# Tuning an antibody against a bacterial cold-shock protein

A tryptophan sits on a β-strand of this bacterial cold-shock protein, forming an aromatic patch with nearby phenylalanines, while the surrounding loops carry charged side chains. The binder is an antibody Fv, numbered sequentially along each chain. Every structure and outcome here comes from computation rather than measurement.

Target: MATGTVKWFNASKGFGFIASQDFPKDVFVHITAVKNAGLETLEEGQMVEFDAEPDRKDPSRTSAQNLKAI

Starting design: VH: EVQLVQSGAEVKKPGASVKVSCKASGYTLTKHLMHWVRQAPGQGLEWIGYINPRNGLATYRRKFQGRVTMTADTSTSTVYMELSSLRSEDTAVYYCARKLTQSSSDSFAYWGQGTLVTVSS VL: DVQVTQSPSSLSASVGDRVTITCRSSQSISDEYLKPLLSWYLHKPGKAPQLLIYEVSTRASGVPDRFSGSGSGTDFTLTISSLQPEDFATYYCQQSLDSPLTFGQGTKVEIK

This is the structural model for those sequences.
Amino acid sequence: MATGTVKWFNASKGFGFIASQDFPKDVFVHITAVKNAGLETLEEGQMVEFDAEPDRKDPSRTSAQNLKAI
Amino acid sequence: EVQLVQSGAEVKKPGASVKVSCKASGYTLTKHLMHWVRQAPGQGLEWIGYINPRNGLATYRRKFQGRVTMTADTSTSTVYMELSSLRSEDTAVYYCARKLTQSSSDSFAYWGQGTLVTVSS
Amino acid sequence: DVQVTQSPSSLSASVGDRVTITCRSSQSISDEYLKPLLSWYLHKPGKAPQLLIYEVSTRASGVPDRFSGSGSGTDFTLTISSLQPEDFATYYCQQSLDSPLTFGQGTKVEIK
């Protein structure tokens, strides 16, 4: 598992990004992963743990799965 | 209204350190990351990094890694940026900046007034 | 790192002129999920930068209609439809899709 800081999340658009020192690009997070973690949204500065996976729609990007608020 | 007020100008010799403060008002400091950006004379804007005031953790641009330290004091709603081992090329105006609340990007709507740091022998 | 490069570096114009500034990124900053995260700032000496446009084309609050942004992929444009006296300044583009955040080198708009 990796950790990161939520840079921004837009619940209306259904996604956001997590900054993590483990990855050169900001990690994509879809609202589905947020809801699967039992959360309605994420806030700027919120700390999260996550598993990194290649994004299905954009393979140049990492996506976050199995989120946990910390 | 959101305001960012920075400490005053500094003159330093090479090898010294400088610590610039940025006092935030009009919002809760821990709700937003605080970024630092500088502009050297005759140059463009250069991003330095940010601090998360919620937990005190910071992320620095690689070229500043090891020379910059950012801290936050939530009791005074103030963040600090300290730059050590100063060189003449560190002469610049240093800004704190905060993202527009409802932007999907790191688009800086709020800026401090800037702090001139001059490094000269 | 993604670099953004502005053109021109400076220009001279008169009040009322249409001004066009371009910003080119070293890599496409288009994304499957997002409009490009490209912003424009106005900067005057002795003042803090002012956000004009974010997400390519969205005007920040209080920014006059004469400012508009467009573009995609690697090529982006800021247009000032009718230059006003307060618009003489240096303009910067900025990308925030990839860390580190990067700014263009600036475009100085001067009175003719």

Initially, light-chain CDR-L1 covers target Trp8, Phe15, Phe17 and Phe28, while heavy-chain loops gather around target Glu44 and Gly45. Each mutant is built on and compared with the reference, the best design so far.

## Heavy-chain N52M

Heavy-chain Asn52, in CDR-H2, rests against target Gly45 and hydrogen-bonds to its backbone. The prediction flags N52M as a possible affinity loss. The mutant cannot be placed reliably on the target, perhaps because the longer methionine lacks the amide that makes this bond.

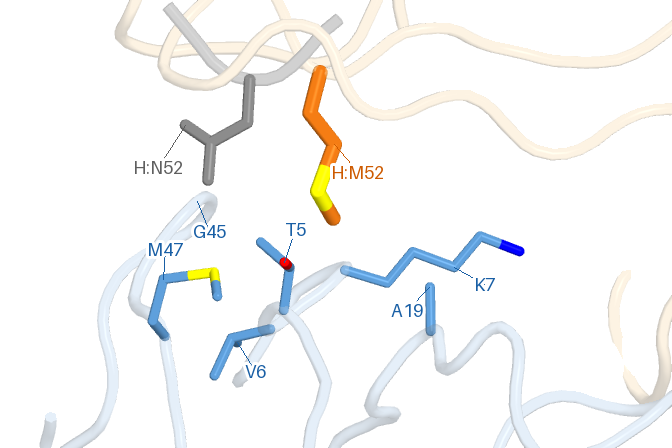
Heavy-chain N52M near target Thr5, Gly45 and Met47, with the old side chain gray, the new one orange and target residues blue. Each close-up shows one of several predicted models, with close polar atoms joined by dashes; some don't hold up in repeat predictions, and the text doesn't count them.

## Heavy-chain H32Y

Heavy-chain His32, in CDR-H1, touches and hydrogen-bonds to target Glu44. The H32Y mutant shows reduced predicted binding. Its position on the target is uncertain, but tyrosine's larger, rigid ring may hold its hydrogen-bond donor poorly for this carboxylate.

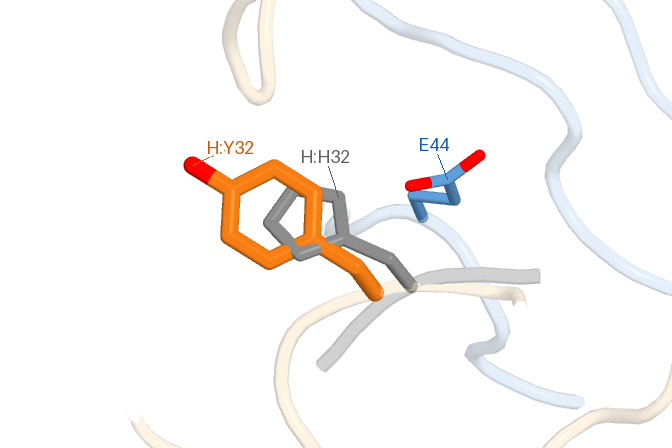
Heavy-chain H32Y beside target Glu44.

## Heavy-chain N52D + light-chain L97N

Heavy-chain Asn52 bonds to the backbone of target Gly45, while light-chain Leu97, in CDR-L3, grazes target Asp26 and Arg61. Here N52D + L97N lowers predicted binding, and no dependable complex emerges. Aspartate loses asparagine's side-chain hydrogen-bond donor and adds a charge, although either substitution could be responsible.

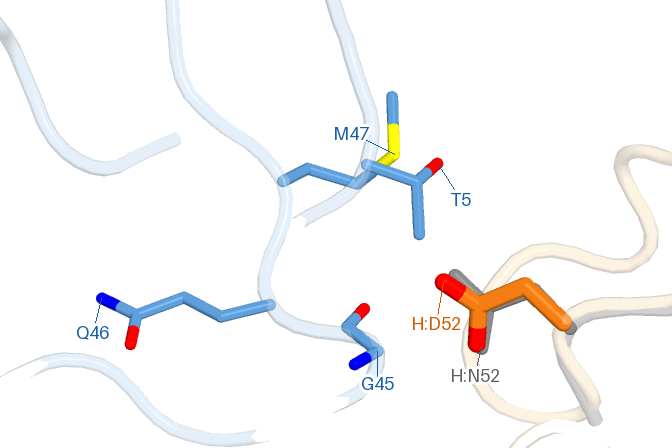
Heavy-chain N52D, laid onto the earlier pose, near target Thr5, Gly45, Gln46 and Met47.

## Heavy-chain H32R

Arginine replaces heavy-chain His32, a hydrogen-bond partner of target Glu44. With H32R applied, binding is expected to stay about the same, and the starting design remains the reference.

The arginine lies against target Glu44 and forms a salt bridge, suggesting that a flexible, positive donor suits this position. The light chain gains contacts elsewhere, but both chains lose bonds to target Lys13, which may offset the benefit.

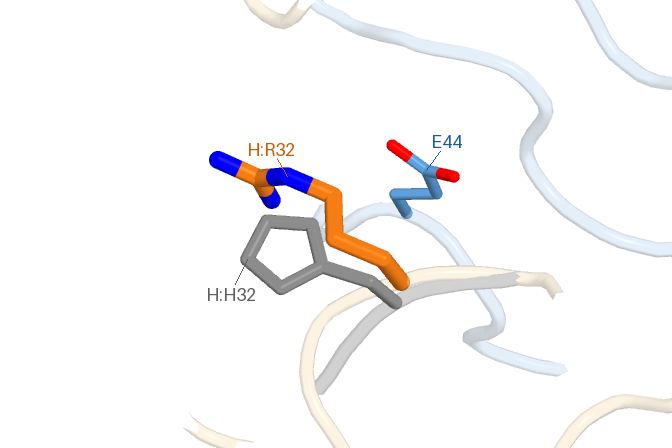
Heavy-chain H32R beside target Glu44.

## Heavy-chain L33N

Heavy-chain Leu33, in CDR-H1, leans on target Glu44 and bonds to it through its own backbone. L33N is flagged for a possible drop in predicted affinity. No clear binding arrangement results. Asparagine retains the backbone groups, so the likelier cost is the loss of leucine's nonpolar packing.

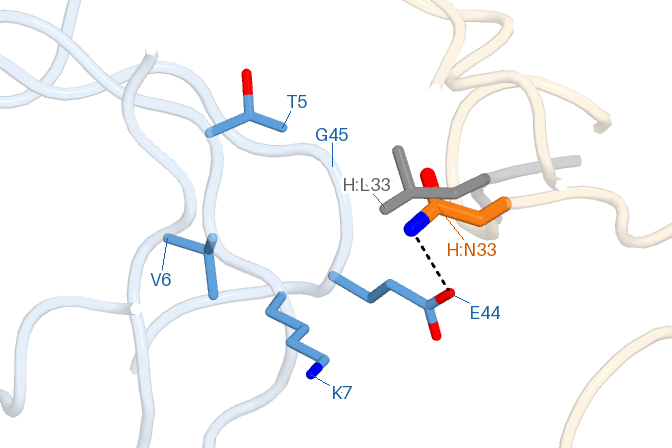
Heavy-chain L33N near target Thr5, Lys7, Glu44 and Gly45.

## Light-chain I29L

Light-chain Ile29, in CDR-L1, has no lasting contact with the target. The I29L mutant shows improved predicted binding and becomes the reference.

Leucine makes no steady contact either, but the antibody shifts. Heavy-chain Leu33 moves from target Glu44 to Thr5, and heavy-chain Arg54 loses its salt bridge to target Glu43. Light-chain Tyr33 gains packing against target Phe17 and Arg61. The altered branching may reshape the loop, an effect that would be indirect.

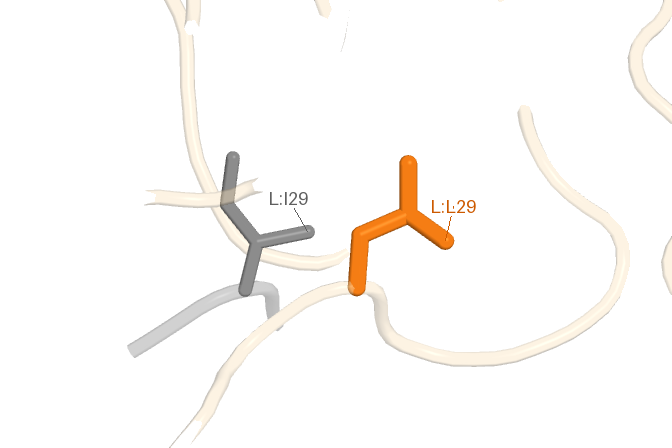
Light-chain I29L, with no target residue close enough to draw.

## Heavy-chain T30V

Heavy-chain Thr30, in CDR-H1, only brushes target Gly45. Here T30V keeps predicted binding roughly steady and is not retained. The similarly sized valine is equally peripheral, so the hydroxyl probably matters little. Elsewhere, heavy-chain Asp106 approaches the like-charged target Asp26 without evident cost.

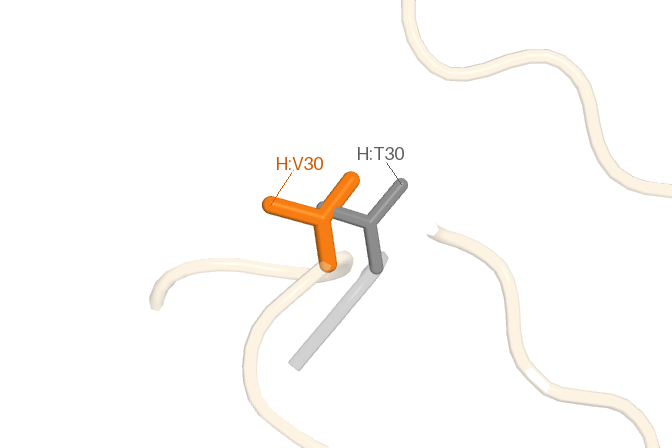
Heavy-chain T30V, with no target residue near enough to show.

## Heavy-chain N52L

In the current reference, heavy-chain Asn52 hydrogen-bonds to target Thr5. The prediction flags N52L as a possible large affinity loss. The mutant finds no convincing pose. Leucine is close to asparagine in shape, but its side chain cannot hydrogen-bond, so this result, like that for methionine, suggests a need for the amide.

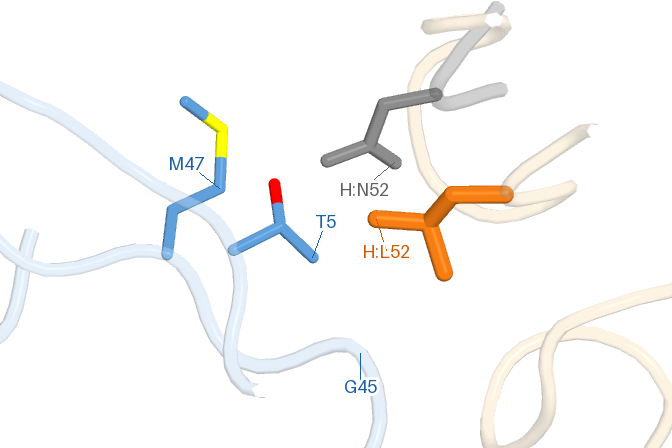
Heavy-chain N52L near target Thr5, Gly45 and Met47.

## Heavy-chain T59A + light-chain Y33F

Heavy-chain Thr59, in CDR-H2, touches and hydrogen-bonds to target Gln21. Light-chain Tyr33, in CDR-L1, nestles among target Phe15, Phe17, Phe28, Asp55, Lys57 and Arg61, hydrogen-bonding to the aspartate. The T59A + Y33F mutant shows greatly reduced predicted binding.

Its contacts cannot be assigned with confidence. Each substitution removes a hydroxyl from a hydrogen-bonding residue, and either loss, or both, could matter.

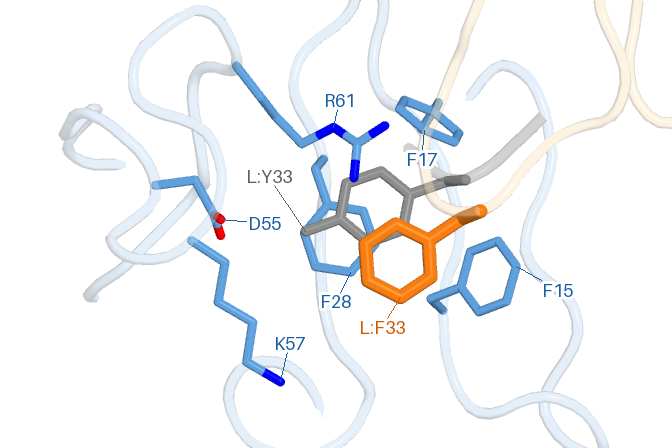
Light-chain Y33F among target Phe15, Phe17, Phe28, Asp55, Lys57 and Arg61.

## Light-chain Y33V

This substitution changes only light-chain Tyr33, which spans the target's phenylalanines and Asp55. Here Y33V sharply lowers predicted binding, leaving no trustworthy pose. Valine is hydrophobic but probably too short to cover the aromatic patch, and it offers the aspartate no hydroxyl.

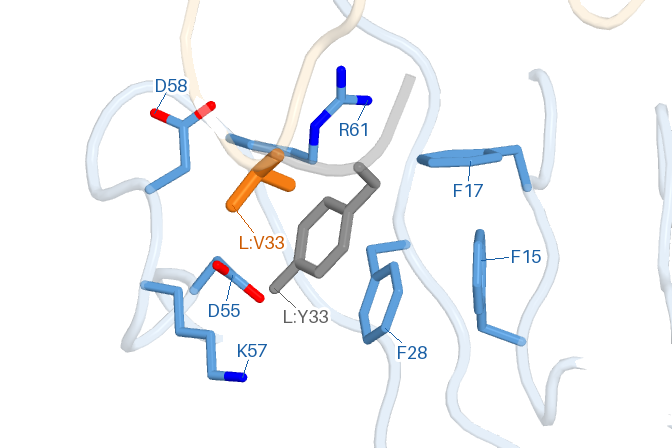
Light-chain Y33V, laid onto the earlier pose, near target Phe15, Phe17, Phe28 and Asp55.

## Heavy-chain K31H + H32Y

In CDR-H1, heavy-chain Lys31 skims target Glu44 and Gly45, while heavy-chain His32 hydrogen-bonds to that glutamate. With K31H + H32Y applied, binding is expected to be much reduced, and the modelled complex is unreliable. H32Y is unfavorable alone in the starting design and probably contributes. Removing a positive charge near the glutamate may add to the cost, but K31H is not tested separately.

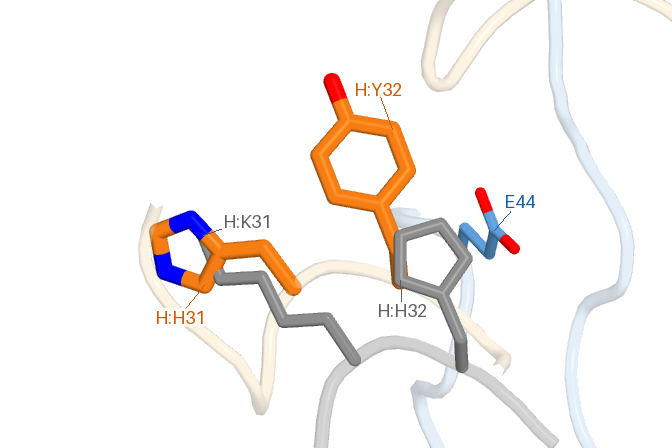
Heavy-chain K31H + H32Y beside target Glu44.

## Light-chain E32Y

Light-chain Glu32, in CDR-L1, lies against target Lys57. E32Y is flagged for a possible large gain in predicted affinity, and this mutant becomes the reference.

Tyrosine contacts both Lys57 and Asp58 of the target. It likely gives this loop a broader packing surface while removing a negative charge near the aspartate. Heavy-chain Asp106 again comes close to target Asp26.

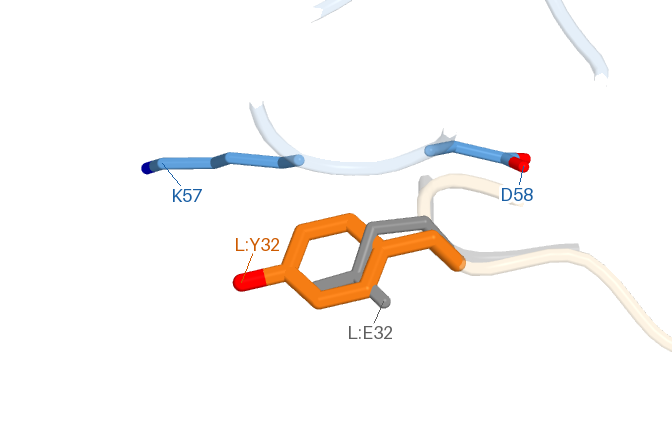
Light-chain E32Y beside target Lys57 and Asp58.

## Heavy-chain K99R + light-chain S30T

Heavy-chain Lys99, in CDR-H3, forms a salt bridge with target Glu44, touches target Lys7 and bonds to its backbone. Light-chain Ser30, in CDR-L1, has no persistent target contact. The K99R + S30T mutant shows improved predicted binding, and both substitutions join the reference.

Arginine keeps the lysine's contacts, and threonine remains unengaged. Heavy-chain Ser104 switches its backbone hydrogen bond from target Lys7 to Trp8. Arginine's broad charged group may bridge its partners better, but the contacts neither clearly explain the gain nor assign it to one substitution.

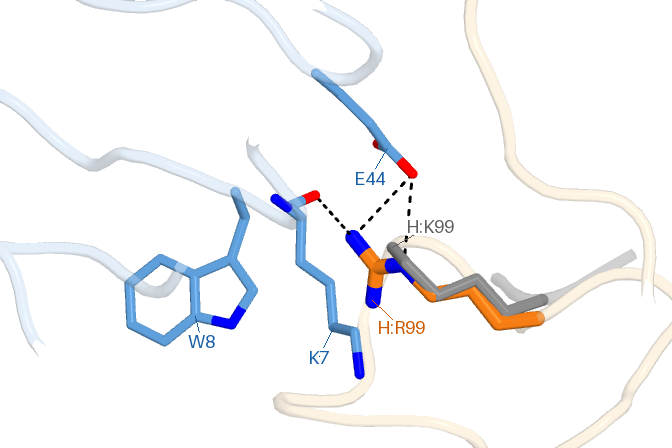
Heavy-chain K99R near target Lys7, Trp8 and Glu44.

## Light-chain D31S

Light-chain Asp31, in CDR-L1, forms a salt bridge with target Arg61 but also sits near the negatively charged target Asp58. Here D31S greatly lowers predicted binding.

Serine holds no steady contact, and the antibody shifts: heavy-chain Leu33 and Asn52 leave target Thr5 to pack against target Glu44 and Gly45. The salt bridge apparently outweighs any repulsion that accompanies it.

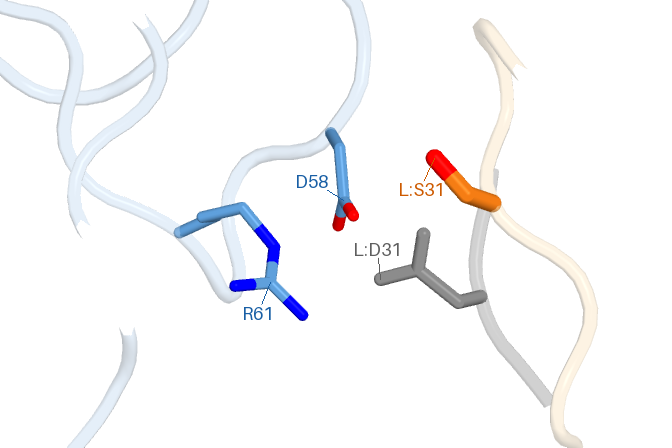
Light-chain D31S near target Asp58 and Arg61.

## Light-chain Y32E

Light-chain Tyr32 rests on target Lys57 and Asp58, and this substitution restores the original glutamate. With Y32E applied, binding is expected to fall steeply.

Glutamate forms a salt bridge with target Lys57, yet the pose moves and the heavy chain loses contacts with target Thr5 and Met47. Both directions of this exchange suggest that a neutral ring suits the mixed-charge loop better than a carboxylate does.

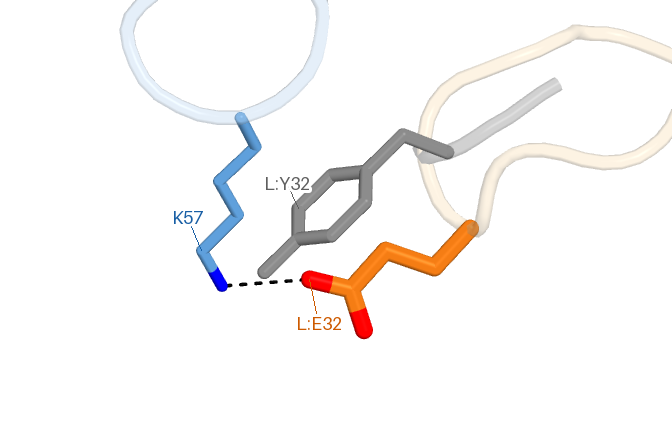
Light-chain Y32E beside target Lys57, with the old binder laid onto the new pose.

## Light-chain K35M + L37F

Neither Lys35 nor Leu37 of light-chain CDR-L1 consistently touches the target. The prediction flags K35M + L37F as a possible affinity loss, so the reference stands.

Methionine reaches target Trp8 and Phe15, and the new phenylalanine meets target Phe17. However, the antibody shifts and gives up heavy-chain contacts with target Thr5 and Gln21. The added packing may cost a better fit elsewhere, though the two substitutions cannot be judged separately.

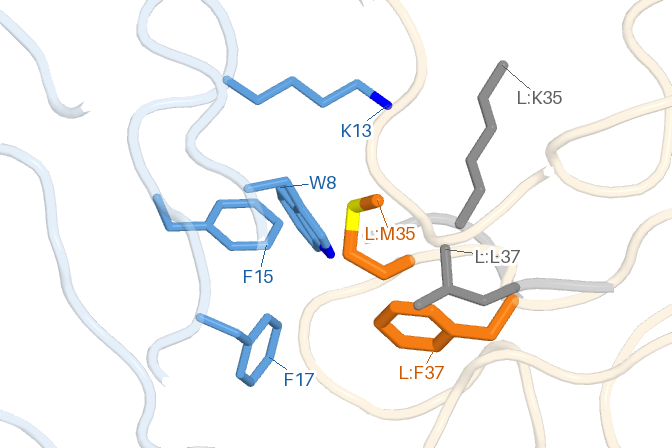
Light-chain K35M + L37F near target Trp8, Lys13, Phe15 and Phe17, with the old binder laid onto the new pose.

## Heavy-chain K99R + light-chain I29L + S30T + E32Y

The best design overall carries these substitutions. It has a confidently modelled interface and is predicted to bind far better than the starting design.

Final design: VH: EVQLVQSGAEVKKPGASVKVSCKASGYTLTKHLMHWVRQAPGQGLEWIGYINPRNGLATYRRKFQGRVTMTADTSTSTVYMELSSLRSEDTAVYYCARRLTQSSSDSFAYWGQGTLVTVSS VL: DVQVTQSPSSLSASVGDRVTITCRSSQSLTDYYLKPLLSWYLHKPGKAPQLLIYEVSTRASGVPDRFSGSGSGTDFTLTISSLQPEDFATYYCQQSLDSPLTFGQGTKVEIK

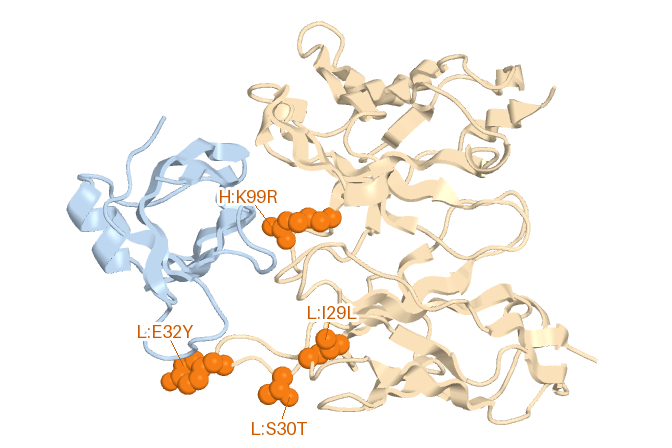
The whole final complex, with the target pale blue, the binder pale orange and side chains that differ from the start as orange spheres.

## What the target wants from a binder

On the light chain, the predictions favor tyrosine at position 33, covering target Phe17 and Phe28 and bonding to target Asp55. They also favor a neutral aromatic ring at 32, against target Lys57 and Asp58, and a carboxylate at 31, facing target Arg61. Leucine at light-chain 29 appears to help indirectly. Light-chain Leu34 covers target Trp8, although no alternative is tested.

On the heavy chain, they favor a small amide at 52 for target Thr5 and Gly45, leucine at 33, and histidine or arginine at 32 for target Glu44. A positive side chain at heavy-chain 99 also pairs with that glutamate, with arginine favored in combination with light-chain Thr30.

The predictions argue against nonpolar replacements for heavy-chain Asn52, tyrosine at heavy-chain 32, asparagine at heavy-chain 33, shrinking light-chain Tyr33 and neutralizing light-chain Asp31. They also caution against adding a salt bridge or extra bulk in CDR-L1 when the heavy chain loses its hold on target Thr5 in exchange.